Recognition of UreG by a nanobody

A protein surface that mixes exposed nonpolar groups with charges of both signs poses a double problem: a binder must cover the former while replacing the water it strips from the latter. The urease accessory protein UreG of Staphylococcus aureus presents such a site, with tyrosine, leucine and valine lying near aspartate and lysine. All structures here are modeled, and every effect on binding is a prediction drawn from them, not a measurement.

The target sequence: MANPIKIGIGGPVGAGKTQLIEKVVKRLSKEMSIGVITNDIYTKEDEKILVNSGVLPESRIIGVETGGCPHTAIREDASMNFAAIDELLERHDDIELIFIESGGDNLAATFSPELVDFSIYIIDVAQGEKIPRKGGQGMIKSDFFVINKTDLAPYVGASLEQMAEDTKVFRGKRPFTFTNLKTDEGLDEVIDWIERDTLLKGLS

The starting nanobody, numbered sequentially rather than by an antibody scheme: QLQLVESGGGLVQAGGSLRLSCTASGSTYLMGWFRQGPGKEREFVAVIDLDDGDTYYVDSVKGRFTISRDNAKNTLYLQMNSLKSEDTAVYYCAATLNPYNLEPYWGKGTRVTVSS

Folding the sequences together gives this model.
Amino acid sequence: MANPIKIGIGGPVGAGKTQLIEKVVKRLSKEMSIGVITNDIYTKEDEKILVNSGVLPESRIIGVETGGCPHTAIREDASMNFAAIDELLERHDDIELIFIESGGDNLAATFSPELVDFSIYIIDVAQGEKIPRKGGQGMIKSDFFVINKTDLAPYVGASLEQMAEDTKVFRGKRPFTFTNLKTDEGLDEVIDWIERDTLLKGLS
Amino acid sequence: QLQLVESGGGLVQAGGSLRLSCTASGSTYLMGWFRQGPGKEREFVAVIDLDDGDTYYVDSVKGRFTISRDNAKNTLYLQMNSLKSEDTAVYYCAATLNPYNLEPYWGKGTRVTVSS
């Protein structure tokens, strides 16, 4: 009986959550069966972006409308997301991997351990040089941490070296990488982590 | 190669408004504004990503300045409202041509003076 690995993607609005899912799915869907669940406050905009990208059939993507409580939908009362997982598996019983994208922009939001097996948290450099020093729960507790939009660093004056030093302090041994998802810089590190540290461990 | 020409600077009283323009001679990927006040280092003001329209601002100008682009004219704007004396600076347009070469091109600047 297949029990899909569930990976949560959290982070603030505009950091690149949906784009990360798109890029990862484009690489991995050729070799494995994947589903995606998005959590949107009032519209299914992230669902539409993924459908229009063509990386997956629409039947493998389910949007959840969370209303005003998007972080609750992935933490304290995940019933809509559990139902979406069940529906994905009814549609495609061979799904091996499910990405669950969080809604909202709360740096404190984390996924329930009952909902996901692993988590990725993504921020961008335009908001983020001080975030590693301030240490939000998503940044500290996520299994993999992504600092995206490195192309903005020369403008906003972000020091990637300082961000890396701060990140190592708060995360210890937990991995992180810098990405520019427009060029796929750093994407290999995310995909390597998914394959090595989630899929292989989940299959054993 | 890429030419950036700023305009719209001038003298304005505190509380007033100005709109700066920057015309690029070719395609750009990121465009933004920096400024250098008297005796200060050049500082970031705002940037727009021309592919998705996302904008970013330094905290001191949020809510007062708006960056925007007219794609038909290949022109970047900075609408500056509620101007303060601390906004007095030479304002420089900057541009990045593509995401694979991040070194910005710079304009010659346009002077903004905010008087009490």
């Amino acid at each position: 009986m297949a029990n899909p690995i569930k990976i949560g993607i959290g982070g603030p609005v505009g950091a690149g959550k949906t784009q990360l899912i798109e890029k990862v799915v484009k690489r991995l869907s050729k070799e494995m069966s994947i589903g995606v669940i998005t959590n949107d406050i009032y519209t299914k905009e992230d669902e539409k972006i993924l459908v229009n990208s063509g990386v997956l059939p629409e039947s493998r993507i389910i949007g959840v409308e969370t209303g005003g409580c998007p972080h609750t939908a992935i933490r304290e009362d995940a019933s809509m997301n559990f139902a979406a997982i069940d529906e994905l598996l009814e549609r495609h019983d061979d799904i091996e991997l499910i990405f669950i994208e969080s809604g909202g922009d709360n740096l404190a939001a984390t996924f329930s351990p009952e909902l996901v097996d692993f988590s990725i948290y993504i921020i961008d450099v335009a908001q983020g040089e001080k975030i590693p020093r301030k240490g939000g729960q998503g940044m500290i507790k996520s299994d993999f941490f992504v600092i995206n939009k490195t192309d903005l660093a020369p403008y906003v004056g972000a020091s990637l070296e300082q961000m890396a030093e701060d990140t190592k302090v708060f995360r210890g041994k937990r991995p992180f990488t810098f990405t520019n998802l427009k060029t796929d810089e750093g994407l290999d590190e995310v995909i390597d982590w998914i394959e090595r540290d989630t899929l292989l461990k989940g299959l054993s | 190669q890429l030419q950036l020409v700023e305009s719209g600077g001038g003298l304005v009283q505190a509380g007033g408004s100005l709109r700066l323009s920057c015309t690029a001679s070719g395609s750009t990927y990121l465009m933004g504004w920096f400024r250098q006040g008297p005796g200060k280092e050049r500082e970031f003001v705002a940037v727009i990503d021309l592919d998705d329209g996302d904008t970013y601002y330094v905290d001191s100008v949020k809510g007062r300045f708006t960056i925007s682009r007219d794609n038909a004219k290949n022109t970047l704007y900075l609408q500056m409202n509620s101007l303060k004396s601390e906004d007095t600076a030479v304002y420089y347009c900057a541009a990045t041509l593509n995401p694979y070469n991040l070194e910005p091109y710079w304009g010659k600047g346009t002077r903004v003076t905010v008087s009490s």

In the starting complex, binder Leu30, Phe34, Phe44 and Val47 surround the target's helical Tyr155, to which binder Thr96 hydrogen-bonds. Binder Tyr29 and Tyr56 hydrogen-bond to target Asp151 and Lys149, respectively, while binder Asp49 and Asp51 pair with target Lys182. Each variant is made from the best design so far, called the template.

The substitutions D54E, N101T and P104I together are predicted to destabilize the complex. Binder Glu54 retains the salt bridge to target Lys149, residue 101 still has no lasting partner, and Ile104 rests against target Tyr155, which proline only grazed. Binder Tyr29 loses its packing against target Asp151, but other contacts form, leaving no clear explanation. The template is unchanged.

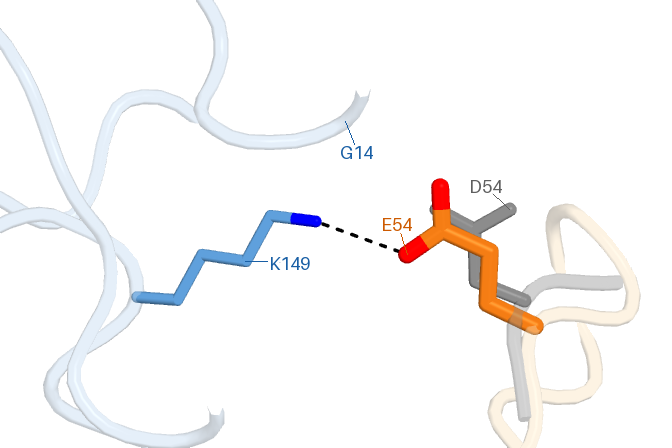
D54E near target Gly14 and Lys149, with the old side chain gray, the new one orange and target residues blue. Throughout, dashed lines are the polar contacts of just the one model drawn; a bond that most other predictions lack is treated as absent in the text.

A variant with L30R, N101T and L102R is far less likely to bind, by the model, and is dropped. No reliable arrangement of the complex emerges. Binder Leu30 had covered target Leu152 and Tyr155, and Leu102 had touched target Asp151. Burying a charge at position 30 is a plausible cause, though it is not tested alone.

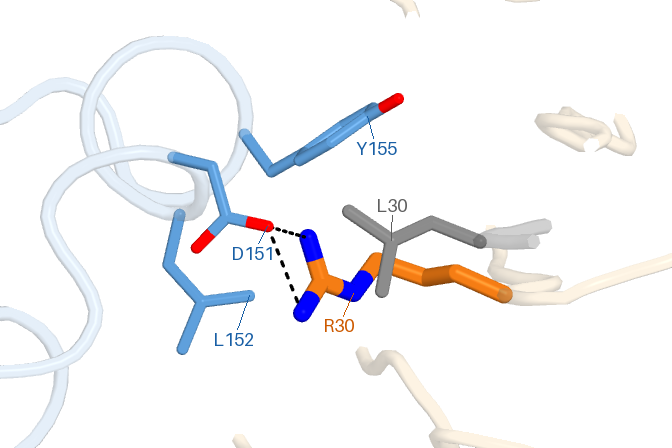
L30R beside target Asp151, Leu152 and Tyr155.

Combining D54R, T96S and L102Y is predicted to stabilize the complex, and all three enter the template. Binder Arg54 gives up the salt bridge and lies against target Gly14, near the like charge of Lys149. Ser96 preserves the hydrogen bonds to target Tyr155, and Tyr102 adds new ones to target Thr150, Asn180 and Glu185. This variant alone cannot apportion the credit.

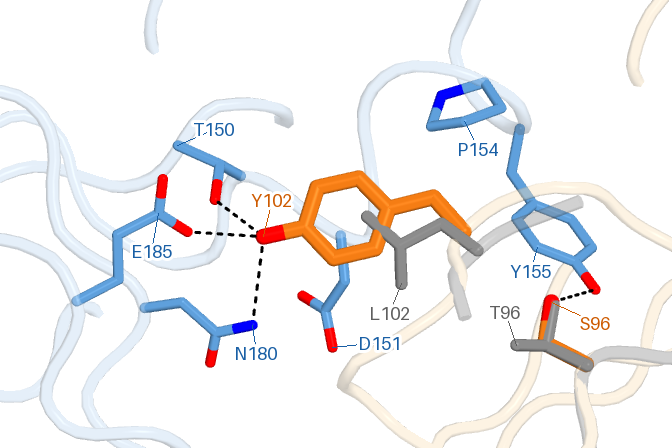
L102Y and T96S with target Thr150, Asp151, Pro154, Tyr155, Asn180 and Glu185.

With D51E, S96L and Y100V, predicted stability falls sharply, and the template stands. The nanobody cannot be placed with confidence. Leucine may crowd target Tyr155 where serine offered a small hydroxyl-bearing side chain, but the other substitutions could also disturb contacts with target Lys182 and Thr183.

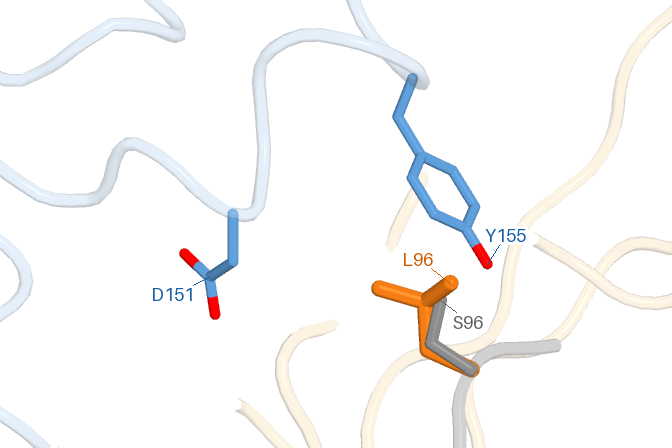
S96L beside target Asp151 and Tyr155.

R54E, Y102R and P104L leave predicted stability essentially unchanged and are not adopted. Binder Arg102 replaces tyrosine's hydrogen bonds with a salt bridge to target Glu185, Leu104 covers target Pro154 and Tyr155 as proline did, and Glu54 scarcely reaches target Lys149. The effects may each be small, or they may cancel.

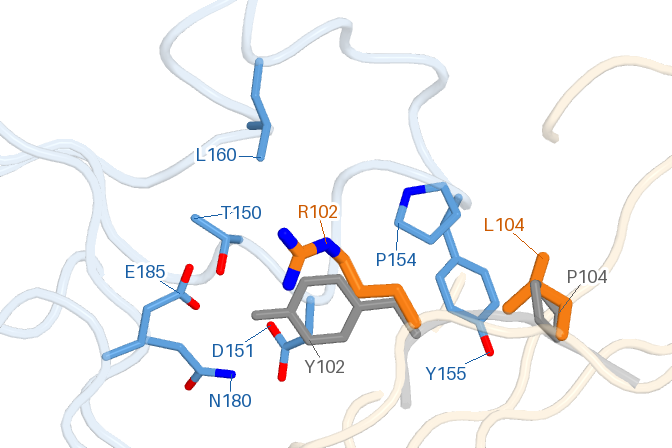
Y102R and P104L near target Asp151, Pro154, Tyr155 and Glu185.

The reversion Y102L makes binding slightly more likely, by the model, and is kept. Binder Leu102 touches only target Asp151, surrendering tyrosine's hydrogen bonds, while the backbone of binder Ala95 gains one to target Tyr155. Tyrosine's bonds perhaps fail to repay the cost of displacing water. The earlier gain thus appears to come from D54R, T96S or both.

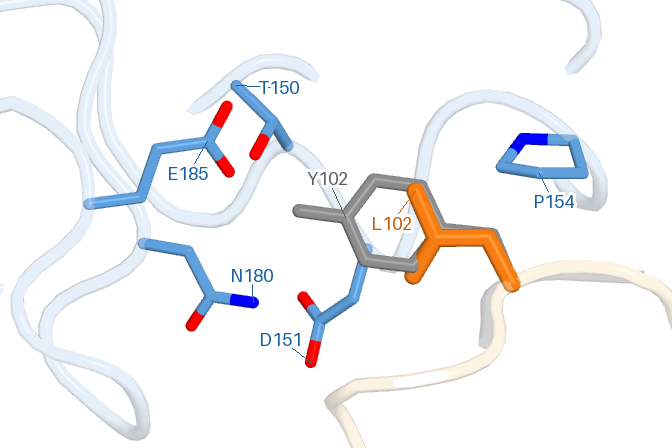
Y102L with target Thr150, Asp151, Pro154, Asn180 and Glu185.

G32M, A94W and S96L are predicted to destabilize the complex greatly and are discarded. The resulting geometry is uncertain. In the template, binder Gly32, Ala94 and Ser96 all border target Tyr155, so enlarging them together probably takes away the space its ring needs.

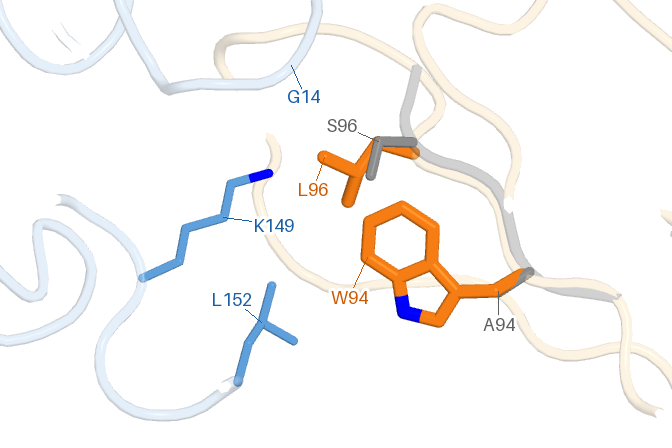
S96L and A94W, with the old binder laid onto the new pose, near target Gly14, Lys149 and Leu152.

S96R alone makes the nanobody far less likely to bind, by the model, so serine stays. No dependable binding mode is found. Here position 96 is isolated, and the result, like those involving leucine, suggests that only a small side chain fits beside target Tyr155.

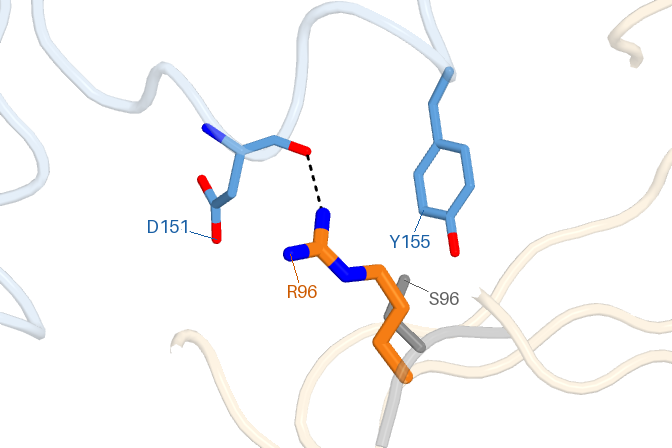
S96R beside target Asp151 and Tyr155.

For L50G, R54E and L102R, the prediction is a much less stable complex with no well-defined orientation, and the template is retained. Glu54 and Arg102 were tolerated in an earlier combination, which casts suspicion on L50G. Binder Leu50 has no persistent target contact, but glycine could loosen the segment that presents Asp49 and Asp51 to target Lys182.

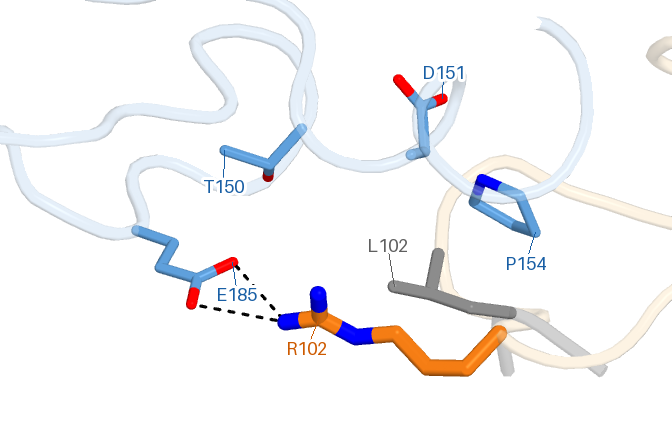
L102R near target Thr150, Asp151, Pro154 and Glu185.

P104K is predicted to stabilize the complex slightly and joins the template. Binder Lys104 keeps proline's contact with target Tyr155 and hydrogen-bonds to the backbone of target Pro154. Proline has no donor for such a bond, which may explain the gain, although the bond from binder Ala95 is lost.

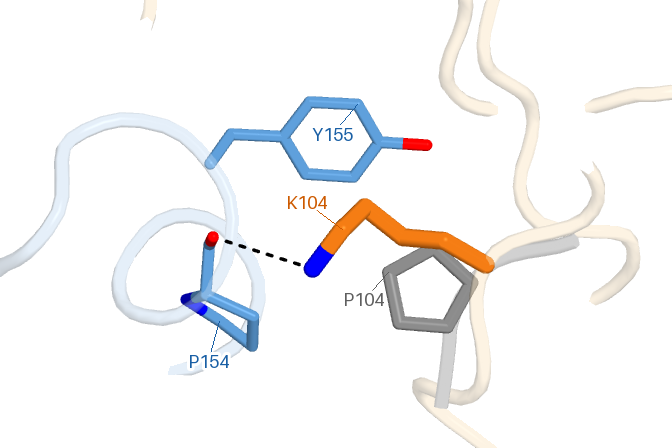
P104K beside target Pro154 and Tyr155.

Introduced by itself, L102Y lowers the modeled likelihood of binding, and leucine remains. Tyrosine again hydrogen-bonds to target Thr150, Asn180 and Glu185, where leucine merely touched Asp151. The exchange has now favored leucine in both directions, so a richer set of contacts need not mean greater predicted stability.

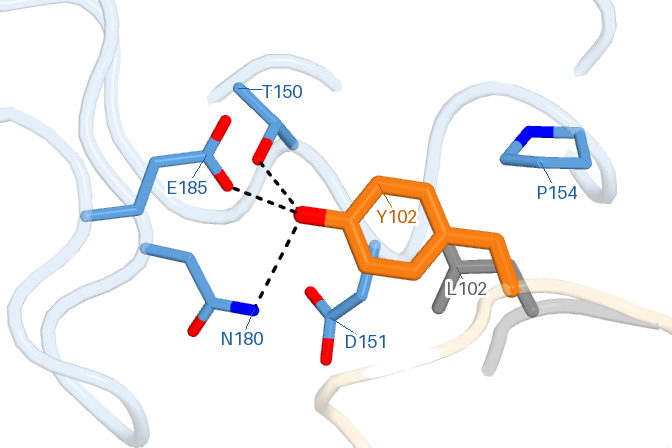
L102Y with target Thr150, Asp151, Pro154, Asn180 and Glu185.

The variant carrying M31S, R54D and K104P is far less likely to bind, by the model, and is set aside. Its placement is unreliable. Two substitutions restore starting residues, removing the arginine against target Val13 and Gly14 and the lysine bonded to target Pro154. Binder Met31 makes no stable target contact, so any harm from replacing it may arise within the nanobody's fold.

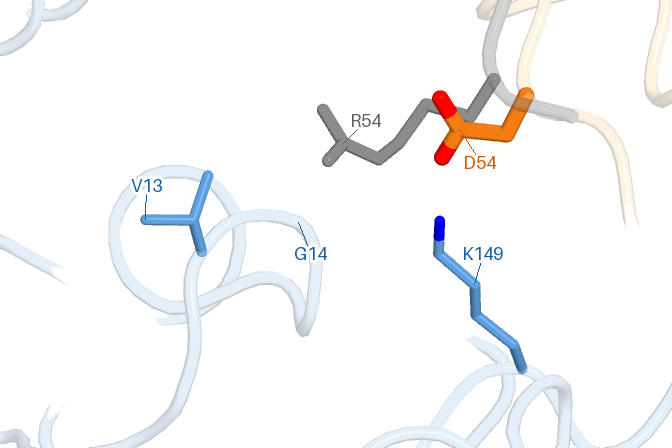
R54D near target Val13, Gly14 and Lys149.

Y56F is predicted to destabilize the complex severely, and tyrosine is kept. The ring still lies against target Ala126 and Leu152, but the hydrogen bond to target Lys149 disappears, and binder Asp52 shifts its salt bridge from that lysine to target Lys182. The hydroxyl seems to organize the polar contacts around Lys149.

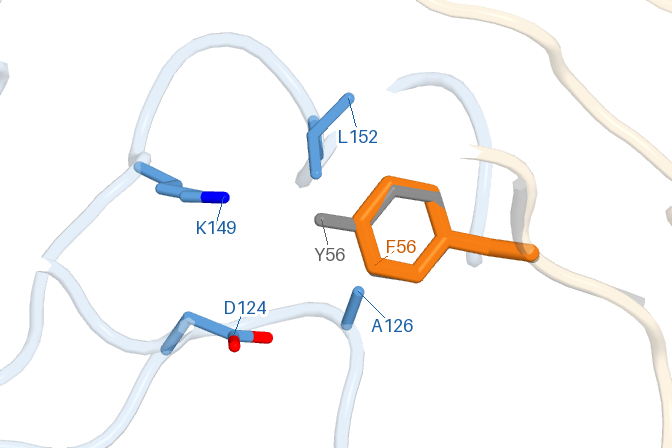
Y56F among target Asp124, Ala126, Lys149 and Leu152.

By the model, R54E makes binding less likely, so arginine stays. Although glutamate removes a like charge near target Lys149, it forms no salt bridge there. It touches target Gly14 but loses Val13, and binder Asp51 loses its salt bridge to target Lys182. Reaching the target's Val13 loop may matter more here than matching charge.

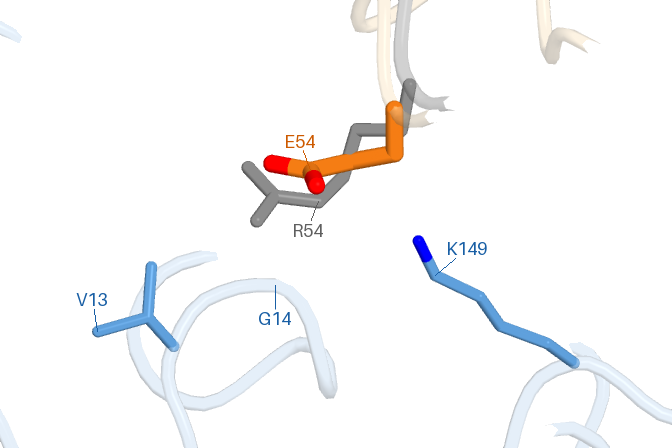
R54E near target Val13, Gly14 and Lys149.

The best design overall carries D54R, T96S and P104K. By the model it is far more likely to bind than the starting nanobody, though its interface is predicted with only moderate confidence.

Its sequence: QLQLVESGGGLVQAGGSLRLSCTASGSTYLMGWFRQGPGKEREFVAVIDLDDGRTYYVDSVKGRFTISRDNAKNTLYLQMNSLKSEDTAVYYCAASLNPYNLEKYWGKGTRVTVSS

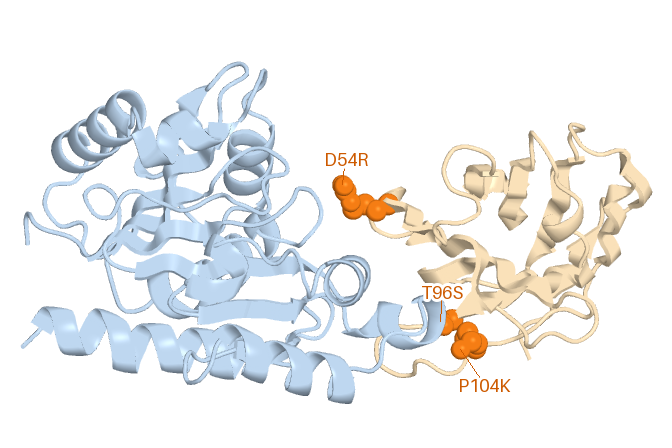
The whole final complex, with the target pale blue, the binder pale orange and the side chains changed from the start as orange spheres.

The predictions favor a binder that encloses target Tyr155 with nonpolar side chains at positions 30, 34, 44 and 47, alongside a small hydroxyl-bearing residue at 96. Around this core, the preferred design keeps Tyr29 for target Asp151, the Tyr56 hydroxyl for target Lys149, and aspartates at 49, 51, 52 and 59 for the target's lysines. Arginine is favored over glutamate at 54, leucine over tyrosine at 102 and, slightly, lysine over proline at 104. The predictions argue against bulk at 96 and removal of the hydroxyl at 56. Less certainly, because these substitutions came in groups, they also disfavor charge at 30, large residues at 32 and 94, and shortening binder Met31 or Leu50.